Engineer: The target is a bacterial HMA domain-containing protein: MMETINWTISGMHCDGCSARLQKVLSGKTGVQSAEVSFAEKQASLEFDSALISADQLQEAVEKAGFEIAAA
The starting antibody Fv, numbered sequentially along each chain, is: VH: QVELVQSGAEVKKPGESLKISCKGSGYSSTIRSIGWVRQAPGKGLEWMGIIFTYDSDTRYSPSFQGQVTISADKSISTAYLQWSSLKASDTAMYYCARRERDEGGQLKIYWGQGTLVTVSS VL: DIALTQPASVSGSPGQSITISCTGTSSDDIISDVISWYQQHPGKAPKLMIYEVSKRPSGVSNRFSGSKSGNTASLTISGLQAEDEADYYCSSLPAGGPAYVFGGGTKLTVL

Structure prediction before any mutation:
């Protein structure tokens, strides 16, 4: 069950922030891909919903020090 | 309607332990996190820490690391704030809060009514 | 060492506009786009008025607006009303952690 989510991310200050968040999300079991853009303030995720939920991924964003904003 | 209901006011002496609670009620929703905020009498708001409900991971403000314990019991939708040994300086109002995004992506913050803790000898 | 500085008090007359500032205190204290403003009436829990610098939650009057310039965020209240008399707090999410920080608070007196 592969699902795709696109989130607007607030709290990023630079490309270093987006690279860090991308590494965190890409490292989660069940995440096929994670693309985080500082310029667009966007995170695009492709994940296996049998292995990880959107709520768990949102939690990972918050733990990394960022917020999910309106899409 | 979502509501956070906190345990009642407490009057304690220095050195006593205390555990206060914050129970979620109302419509069923997934609670991802519960935060705790302190407000000493006549003072401002201080963020204390947060618990993430999926794995019970807790994160503390540096000022509160090692000073309190935040925990949760998901089976009864309840978060806790706990002291092993109270000090007079712990006298304050304590709020729990939950952050959510609605389906339009707007941020909503639900606050408990507060628990007044008074610590005096 | 991250702190947010607000004036202790501001005042205005009904119908006027006022602005409350919120400034980071160190060159390493970069206020992010995760800036929120809370209103607190005596004996009540805080209420979210502004999030993400300038966004208003539904149900919050458009008399409340927010902005940011450099390391200073601002809350502006236009058309002051008696019910606006309260304490106001800014908050931000410092880089590197899920720990929020609150400003020291500003008491707004109307007339």
């Amino acid at each position: 069950m592969m699902e795709t989510i696109n989130w607007t991310i607030s709290g990023m200050h630079c490309d270093g922030c987006s690279a860090r968040l991308q590494k965190v999300l890409s490292g989660k079991t069940g995440v096929q891909s994670a693309e985080v853009s500082f310029a667009e303030k966007q995170a695009s995720l492709e994940f296996d919903s049998a292995l990880i939920s959107a709520d768990q991924l949102q939690e990972a964003v918050e733990k990394a020090g960022f917020e999910i904003a309106a899409a | 309607q979502v509501e956070l209901v906190q345990s009642g006011a407490e009057v304690k002496k220095p050195g006593e332990s205390l555990k206060i609670s914050c129970k979620g009620s109302g419509y069923s929703s997934t609670i991802r996190s519960i935060g705790w905020v302190r407000q000493a009498p006549g003072k401002g708001l201080e963020w204390m820490g947060i618990i993430f409900t999926y794995d019970s991971d807790t994160r503390y403000s540096p000022s509160f690391q090692g000073q309190v314990t935040i925990s949760a019991d998901k089976s009864i939708s309840t978060a806790y704030l706990q002291w092993s040994s109270l000090k007079a300086s712990d006298t304050a109002m304590y709020y729990c809060a939950r952050r959510e995004r609605d389906e339009g992506g707007q941020l909503k913050i639900y606050w408990g009514q507060g628990t007044l803790v008074t610590v005096s000898s | 060492d991250i702190a947010l500085t607000q004036p202790a008090s501001v005042s205005g007359s009904p119908g006027q506009s006022i602005t409350i500032s919120c400034t980071g205190t160190s060159s390493d204290d970069i206020i992010s786009d995760v800036i929120s403003w809370y209103q607190q009436h005596p004996g009540k829990a805080p209420k979210l008025m502004i999030y993400e610098v300038s966004k208003r939650p539904s149900g919050v009057s458009n008399r409340f607006s927010g902005s940011k310039s450099g390391n200073t965020a601002s809350l502006t209240i236009s058309g002051l009303q008696a019910e606006d008399e309260a304490d106001y707090y800014c908050s931000s999410l410092p880089a590197g952690g899920p720990a929020y920080v609150f400003g020291g608070g500003t008491k707004l007196t109307v007339l």

Analyst: All structures and binding changes here are computed predictions, not measurements.

Engineer: The first trial is heavy-chain Arg32Ser/Arg101Tyr. Arg32 rests on target Gln58, while Arg101 salt-bridges target Glu67, hydrogen-bonds to the Ile68 backbone and touches Ala69. Worth it?

Analyst: Probably not; binding is predicted to fall. The variant has no reliable bound structure. Losing the charge pair with target Glu67 may matter, but the replacements cannot be judged separately.

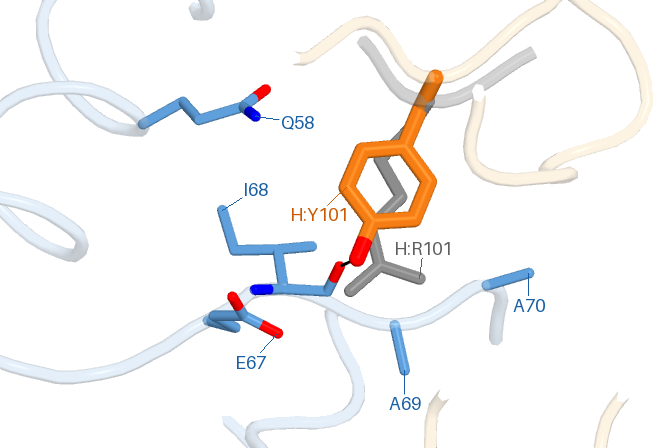
Heavy-chain Arg101Tyr, with the old side chain gray, the new one orange and target residues including Glu67, Ile68 and Ala69 blue. In every panel, a dashed line is a polar contact in that particular model; the discussion ignores those that don't recur across predictions.

Engineer: Heavy-chain Asp55 salt-bridges target Lys63 but sits near the like-charged Glu59. Is Asp55Tyr predicted to bind more strongly than the parent?

Analyst: No, weaker, with no dependable placement in the model. Pairing with the lysine probably outweighs any repulsion from the glutamate.

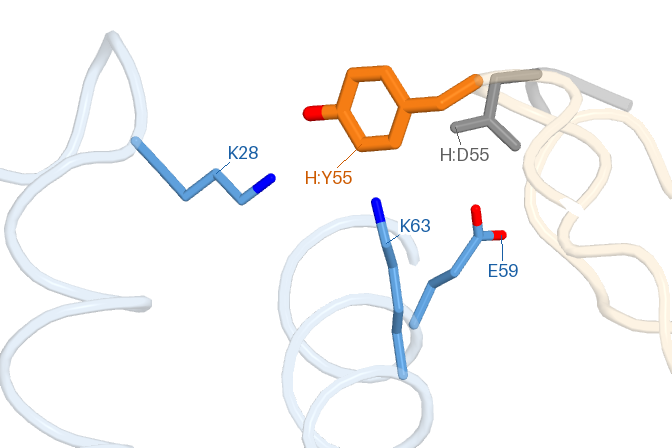
Heavy-chain Asp55Tyr with target Lys28, Glu59 and Lys63.

Engineer: What happens with heavy-chain Arg99Ser plus light-chain Ser32Glu? Arg99 salt-bridges target Glu67, and Ser32 grazes target Gly11 and His13.

Analyst: Predicted binding deteriorates, and the new contacts are uncertain. Removing a positive partner for target Glu67 is a plausible cause, though the added acid could contribute.

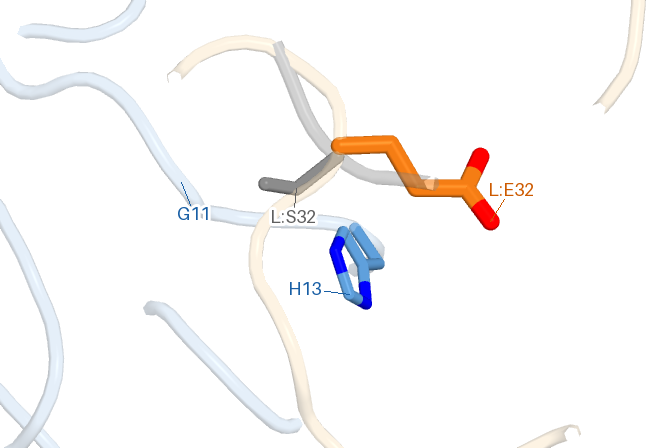
Light-chain Ser32Glu, laid onto the parent's pose, with target Gly11 and His13.

Engineer: Consider heavy-chain Phe52Glu with light-chain Gly97Gln/Pro98Asp. Phe52 lies against target Glu59 and Lys63. Gly97 and Pro98 brush target Gly65, and Pro98 also skims Glu62 and Lys63. Worthwhile?

Analyst: Probably not; binding is expected to drop, and no convincing complex emerges. Placing acids near target Glu59 and Glu62 may cause repulsion, on top of the lost aromatic packing.

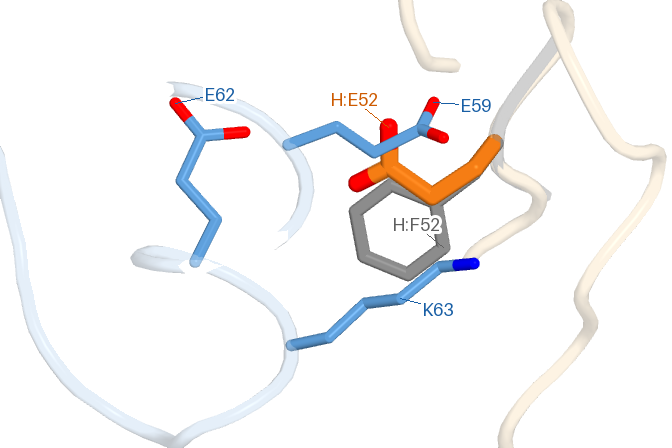
Heavy-chain Phe52Glu, laid onto the parent's pose, with target Glu59, Glu62 and Lys63.

Engineer: Is light-chain Ile31Tyr/Tyr100Ile a stronger predicted binder? Ile31 has no lasting target contact, and Tyr100 hydrogen-bonds to target Glu67.

Analyst: No, about equivalent in the model, so the starting design remains the parent. Neither new residue holds a target contact, and packing shifts elsewhere. The tyrosine's hydrogen bond appears dispensable.

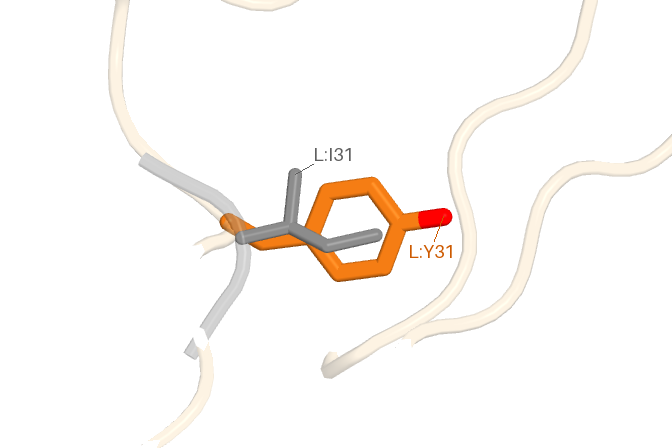
Light-chain Ile31Tyr, with the old binder laid onto the new pose and no target residue near enough to draw.

Engineer: Light-chain Leu93, in CDR-L3, only skims target Gly65, Phe66 and Glu67. What happens with Leu93Arg?

Analyst: Predicted binding improves, and this becomes the parent. Arg93 salt-bridges target Glu67, lies against Gly65 and hydrogen-bonds to the Glu62 backbone, although light-chain Val34 and Glu52 lose some packing. A long polar side chain probably suits these polar groups better than leucine, whose side chain cannot form hydrogen bonds.

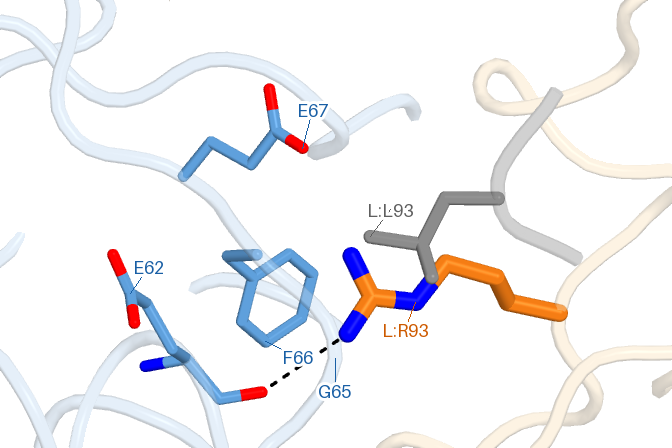
Light-chain Leu93Arg with target Glu62, Gly65, Phe66 and Glu67.

Engineer: Heavy-chain Phe52, in CDR-H2, now covers target Glu59, Glu62 and Lys63. Is Phe52Met worth making?

Analyst: Probably not; binding is predicted to fall, and the variant cannot be placed reliably. Methionine is also hydrophobic, so this target helix may prefer the broad, rigid face of a phenyl ring.

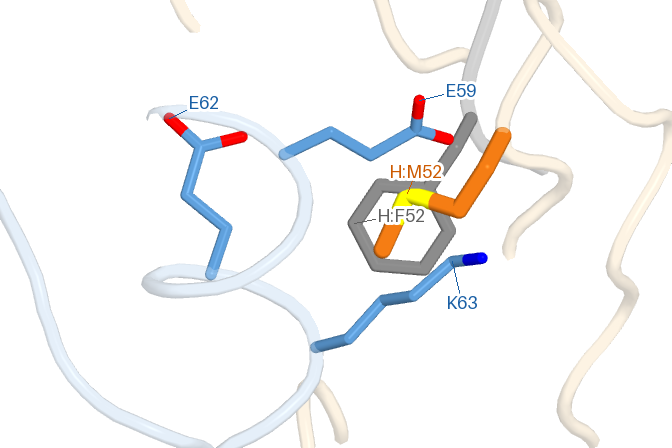
Heavy-chain Phe52Met with target Glu59, Glu62 and Lys63.

Engineer: Is light-chain Ile31Asn/Ala95Leu expected to be stronger than the parent? Ile31 still lacks a steady partner, and Ala95 just reaches target Arg20.

Analyst: Yes, stronger by prediction, and both carry forward. Neither new residue contacts the target consistently. Heavy-chain Arg101 gains packing against target Glu67, while light-chain Asp33 and Arg93 lose hydrogen bonds to the target backbone. These contacts do not explain the gain.

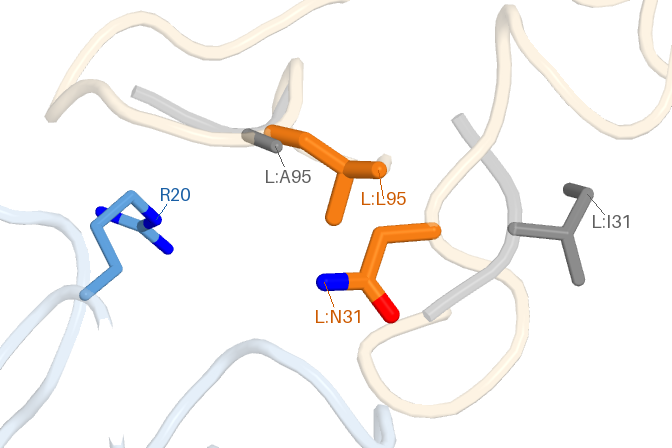
Light-chain Ile31Asn/Ala95Leu with target Arg20.

Engineer: What happens with heavy-chain Arg99Tyr/Asp102Gln in CDR-H3? Arg99 pairs with target Glu67, and the Asp102 backbone hydrogen-bonds to that of target Ala70.

Analyst: Modelled binding deteriorates. Neither replacement keeps a steady target contact. Both trials removing Arg99 fare worse, which suggests its salt bridge matters, though neither isolates it.

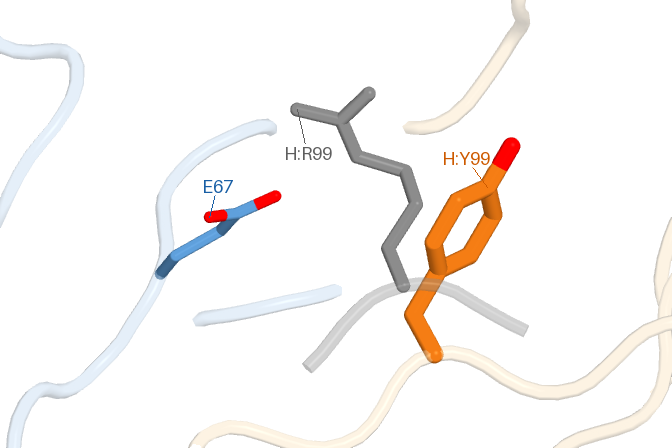
Heavy-chain Arg99Tyr with target Glu67.

Engineer: How about heavy-chain Thr53His with light-chain Gly97Lys? The Thr53 backbone hydrogen-bonds to target Glu59, and Gly97 brushes target Lys63, Ala64 and Gly65. Worth it?

Analyst: Probably, yes. A gain in binding is predicted, and both join the parent. His53 keeps the backbone bond, and Lys97 only grazes target Gly65. Light-chain Arg93 regains its bond to the target Glu62 backbone but loses one to Gly65, while heavy-chain Arg59 and light-chain Val34 add packing. The benefit may be indirect.

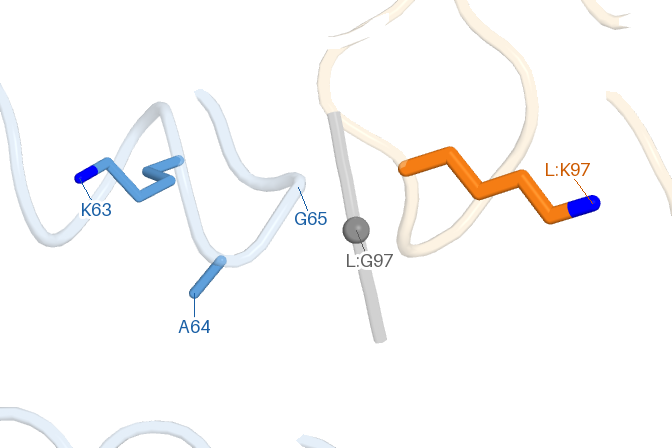
Light-chain Gly97Lys with target Lys63, Ala64 and Gly65.

Engineer: Light-chain Arg93 now bonds to the backbone of target Glu62 and Phe66 and salt-bridges Glu67. Is Arg93Asn predicted to be stronger?

Analyst: No, the prediction is weaker binding. Asn93 trades those contacts for a hydrogen bond to the target Gly65 backbone. It is polar, but probably too short to span this site well.

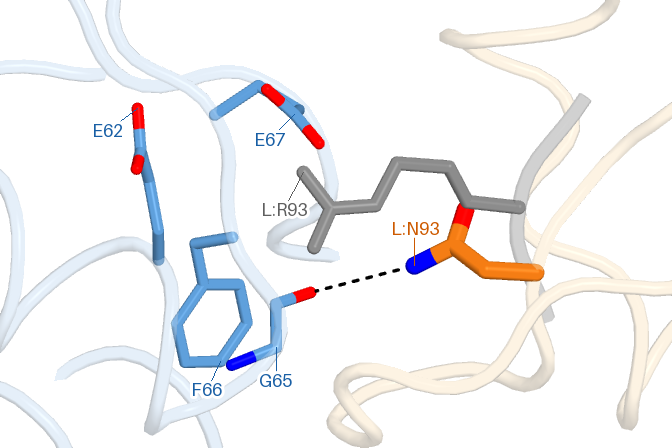
Light-chain Arg93Asn with target Glu62, Gly65, Phe66 and Glu67.

Engineer: Light-chain Val34, in CDR-L1, leans on target Glu67. What does Val34Ser do?

Analyst: Predicted binding stays about level, and the parent keeps valine. Serine hardly meets target Glu67, while light-chain Asn31 gains a hydrogen bond to target Ser10. The valine's packing may be minor, or offset by that bond.

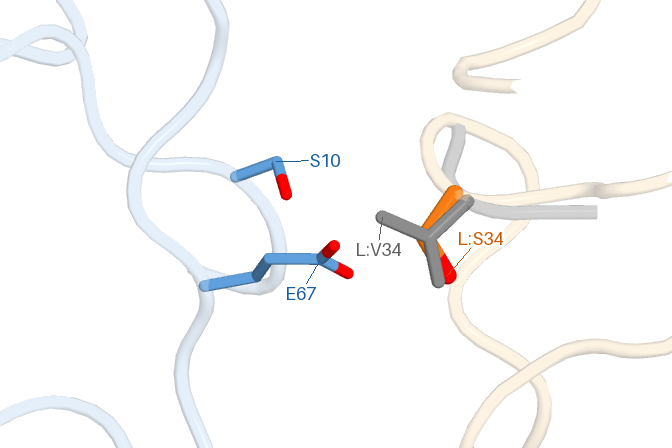
Light-chain Val34Ser with target Ser10 and Glu67.

Engineer: Is light-chain Asn31Gly/Gly96Phe/Lys97Gly worth trying? The existing contacts are faint: Asn31 with target Ser10 and Gly11, Gly96 with target Arg20, Ala64 and Gly65, and Lys97 with target Gly65.

Analyst: Probably not; binding is expected to decline. The new residues also make only glancing contacts, and hydrogen bonds are gained elsewhere, so the contacts leave the loss unexplained. Moving glycines around could alter the loops' preferred shapes.

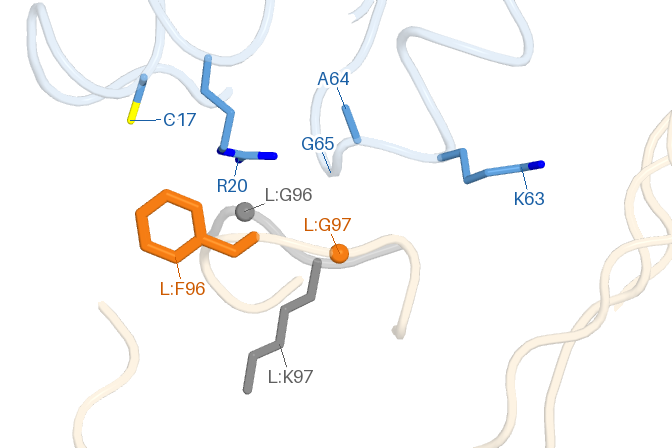
Light-chain Gly96Phe/Lys97Gly with target residues including Arg20, Lys63, Ala64 and Gly65.

Engineer: Take heavy-chain Tyr54Pro/Arg59Asn with light-chain Arg93Thr. Tyr54 lies along target Asp55, Gln56 and Glu59, its backbone bonding to Glu59. Arg59 touches target Lys63, and Arg93 engages target Glu62, Phe66 and Glu67. Stronger in the model?

Analyst: No, it is predicted to be far weaker, with no trustworthy bound arrangement. Proline removes both the aromatic ring and the backbone hydrogen donor, while the other replacements shorten long, charged side chains. Any of these could contribute.

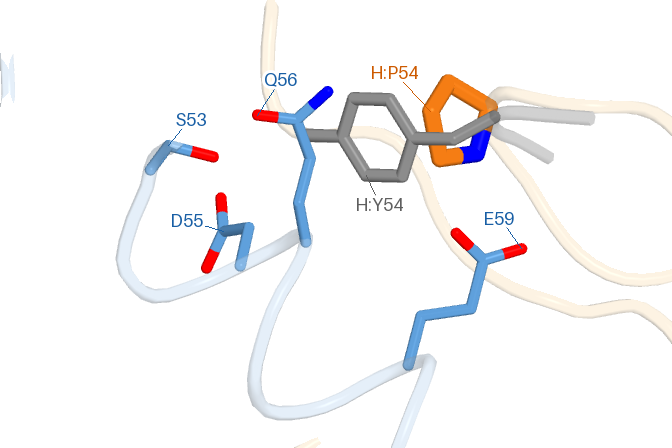
Heavy-chain Tyr54Pro with target Ser53, Asp55, Gln56 and Glu59.

Engineer: Light-chain Pro98 sits against target Lys63. What happens with Pro98Trp?

Analyst: Computed binding worsens. Trp98 rests on target Glu62 instead, and heavy-chain Arg59 loses its packing against target Lys63. The bulky ring may disturb the fit around that lysine, or CDR-L3 may need proline's rigidity.

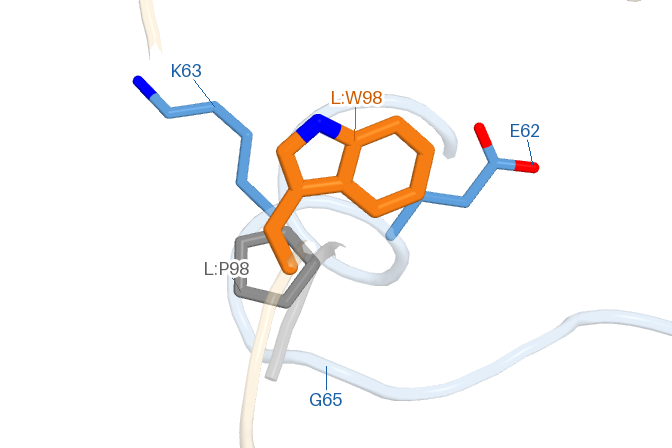
Light-chain Pro98Trp with target Glu62, Lys63 and Gly65.

Engineer: Consider heavy-chain Gly105Phe with light-chain Asp29Gly/Tyr100Phe. Gly105 grazes target Ala70, Asp29 has no regular target contact, and Tyr100 now only brushes target Glu67. Worth it?

Analyst: Probably, yes. Binding is predicted to rise, and all three carry forward. Phe105 spreads across target Trp7, Ile68, Ala69 and Ala70, and heavy-chain Arg32 gains a hydrogen bond to target Gln58. Gly29 and Phe100 add no contacts. Covering that hydrophobic patch may help, but this trial cannot assign the credit.

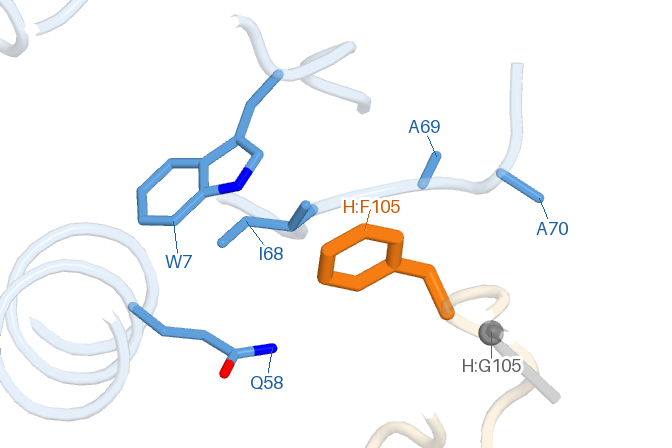
Heavy-chain Gly105Phe with target Trp7, Gln58, Ile68, Ala69 and Ala70.

Engineer: Is heavy-chain Phe52His/Gly104Tyr a stronger predicted binder? Phe52 rests on target Glu59 and Lys63, and Gly104 skims target Ala70.

Analyst: No, it is modelled as weaker. His52 keeps the same partners and Tyr104 still only skims target Ala70, while heavy-chain Phe105 loses target Ala69. A smaller, more polar ring at 52 may pack less well, though Tyr104 could also be responsible.

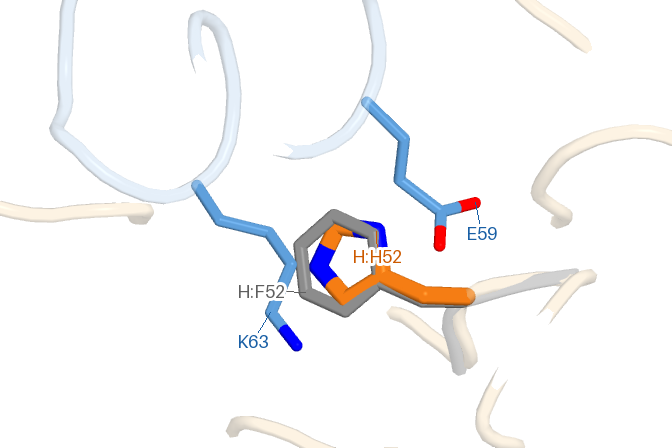
Heavy-chain Phe52His with target Glu59 and Lys63.

Engineer: What happens with heavy-chain Phe105Gly plus light-chain Arg93Gln? Phe105 covers target Trp7 and Ile68 through Ala70, while Arg93 touches target Gly65 and salt-bridges Glu67.

Analyst: Predicted binding stays about level, so the parent stands. Gly105 merely brushes target Ala69. Gln93 lies against target Gly65 and bonds to its backbone, and light-chain Glu52 gains a hydrogen bond to target Ser10. Glutamine may be long enough to substitute for arginine, or one replacement may offset the other. Neither the ring nor this salt bridge looks indispensable.

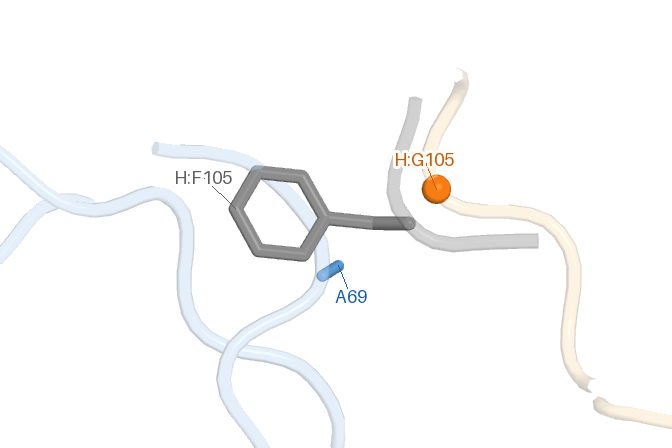
Heavy-chain Phe105Gly with target Ala69, the old binder laid onto the new pose.

Engineer: Which design comes out best overall?

Analyst: The one carrying heavy-chain Thr53His/Gly105Phe and light-chain Asp29Gly/Ile31Asn/Leu93Arg/Ala95Leu/Gly97Lys/Tyr100Phe. It is predicted to bind far better than the start, with moderate confidence in its interface. Its sequence is: VH: QVELVQSGAEVKKPGESLKISCKGSGYSSTIRSIGWVRQAPGKGLEWMGIIFHYDSDTRYSPSFQGQVTISADKSISTAYLQWSSLKASDTAMYYCARRERDEGFQLKIYWGQGTLVTVSS VL: DIALTQPASVSGSPGQSITISCTGTSSDGINSDVISWYQQHPGKAPKLMIYEVSKRPSGVSNRFSGSKSGNTASLTISGLQAEDEADYYCSSRPLGKPAFVFGGGTKLTVL

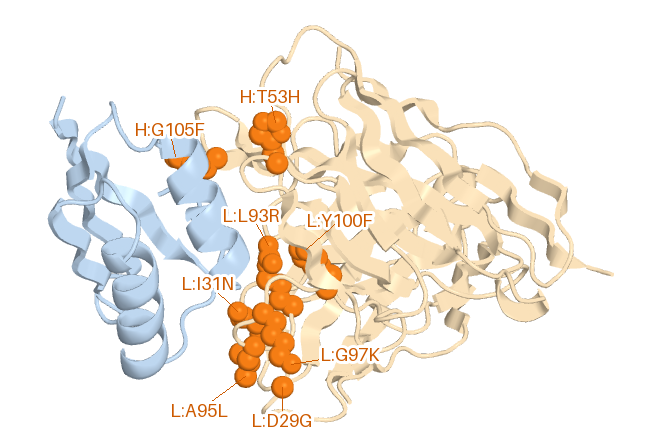
The whole final complex, with the target pale blue, the binder pale orange and side chains that differ from the start as orange spheres.

Engineer: So what does this target want from a binder?

Analyst: Along the target helix from Asp55 to Lys63, the predictions favor aromatic packing from heavy-chain Phe52 and Tyr54, with heavy-chain Asp55 and Asp57 pairing with target Lys63. Of these, Phe52 and Asp55 have support from single replacements.

Around target Glu67, they favor positive charge from heavy-chain Arg99 and Arg101, though that evidence comes from combined replacements. Light-chain 93 appears to need a long polar side chain: arginine gives the only predicted gain traceable to one replacement, and glutamine may also serve. Heavy-chain Phe105 covers the patch by target Trp7, and light-chain Asn31 and Leu95 meet target His13 in the final model, but their individual value is unresolved.

The predictions argue against swapping the phenyl ring at heavy-chain 52, putting short side chains at light-chain 93 or placing tryptophan at light-chain 98. Less directly, they discourage proline at heavy-chain 54 and extra acids facing target Glu59 and Glu62.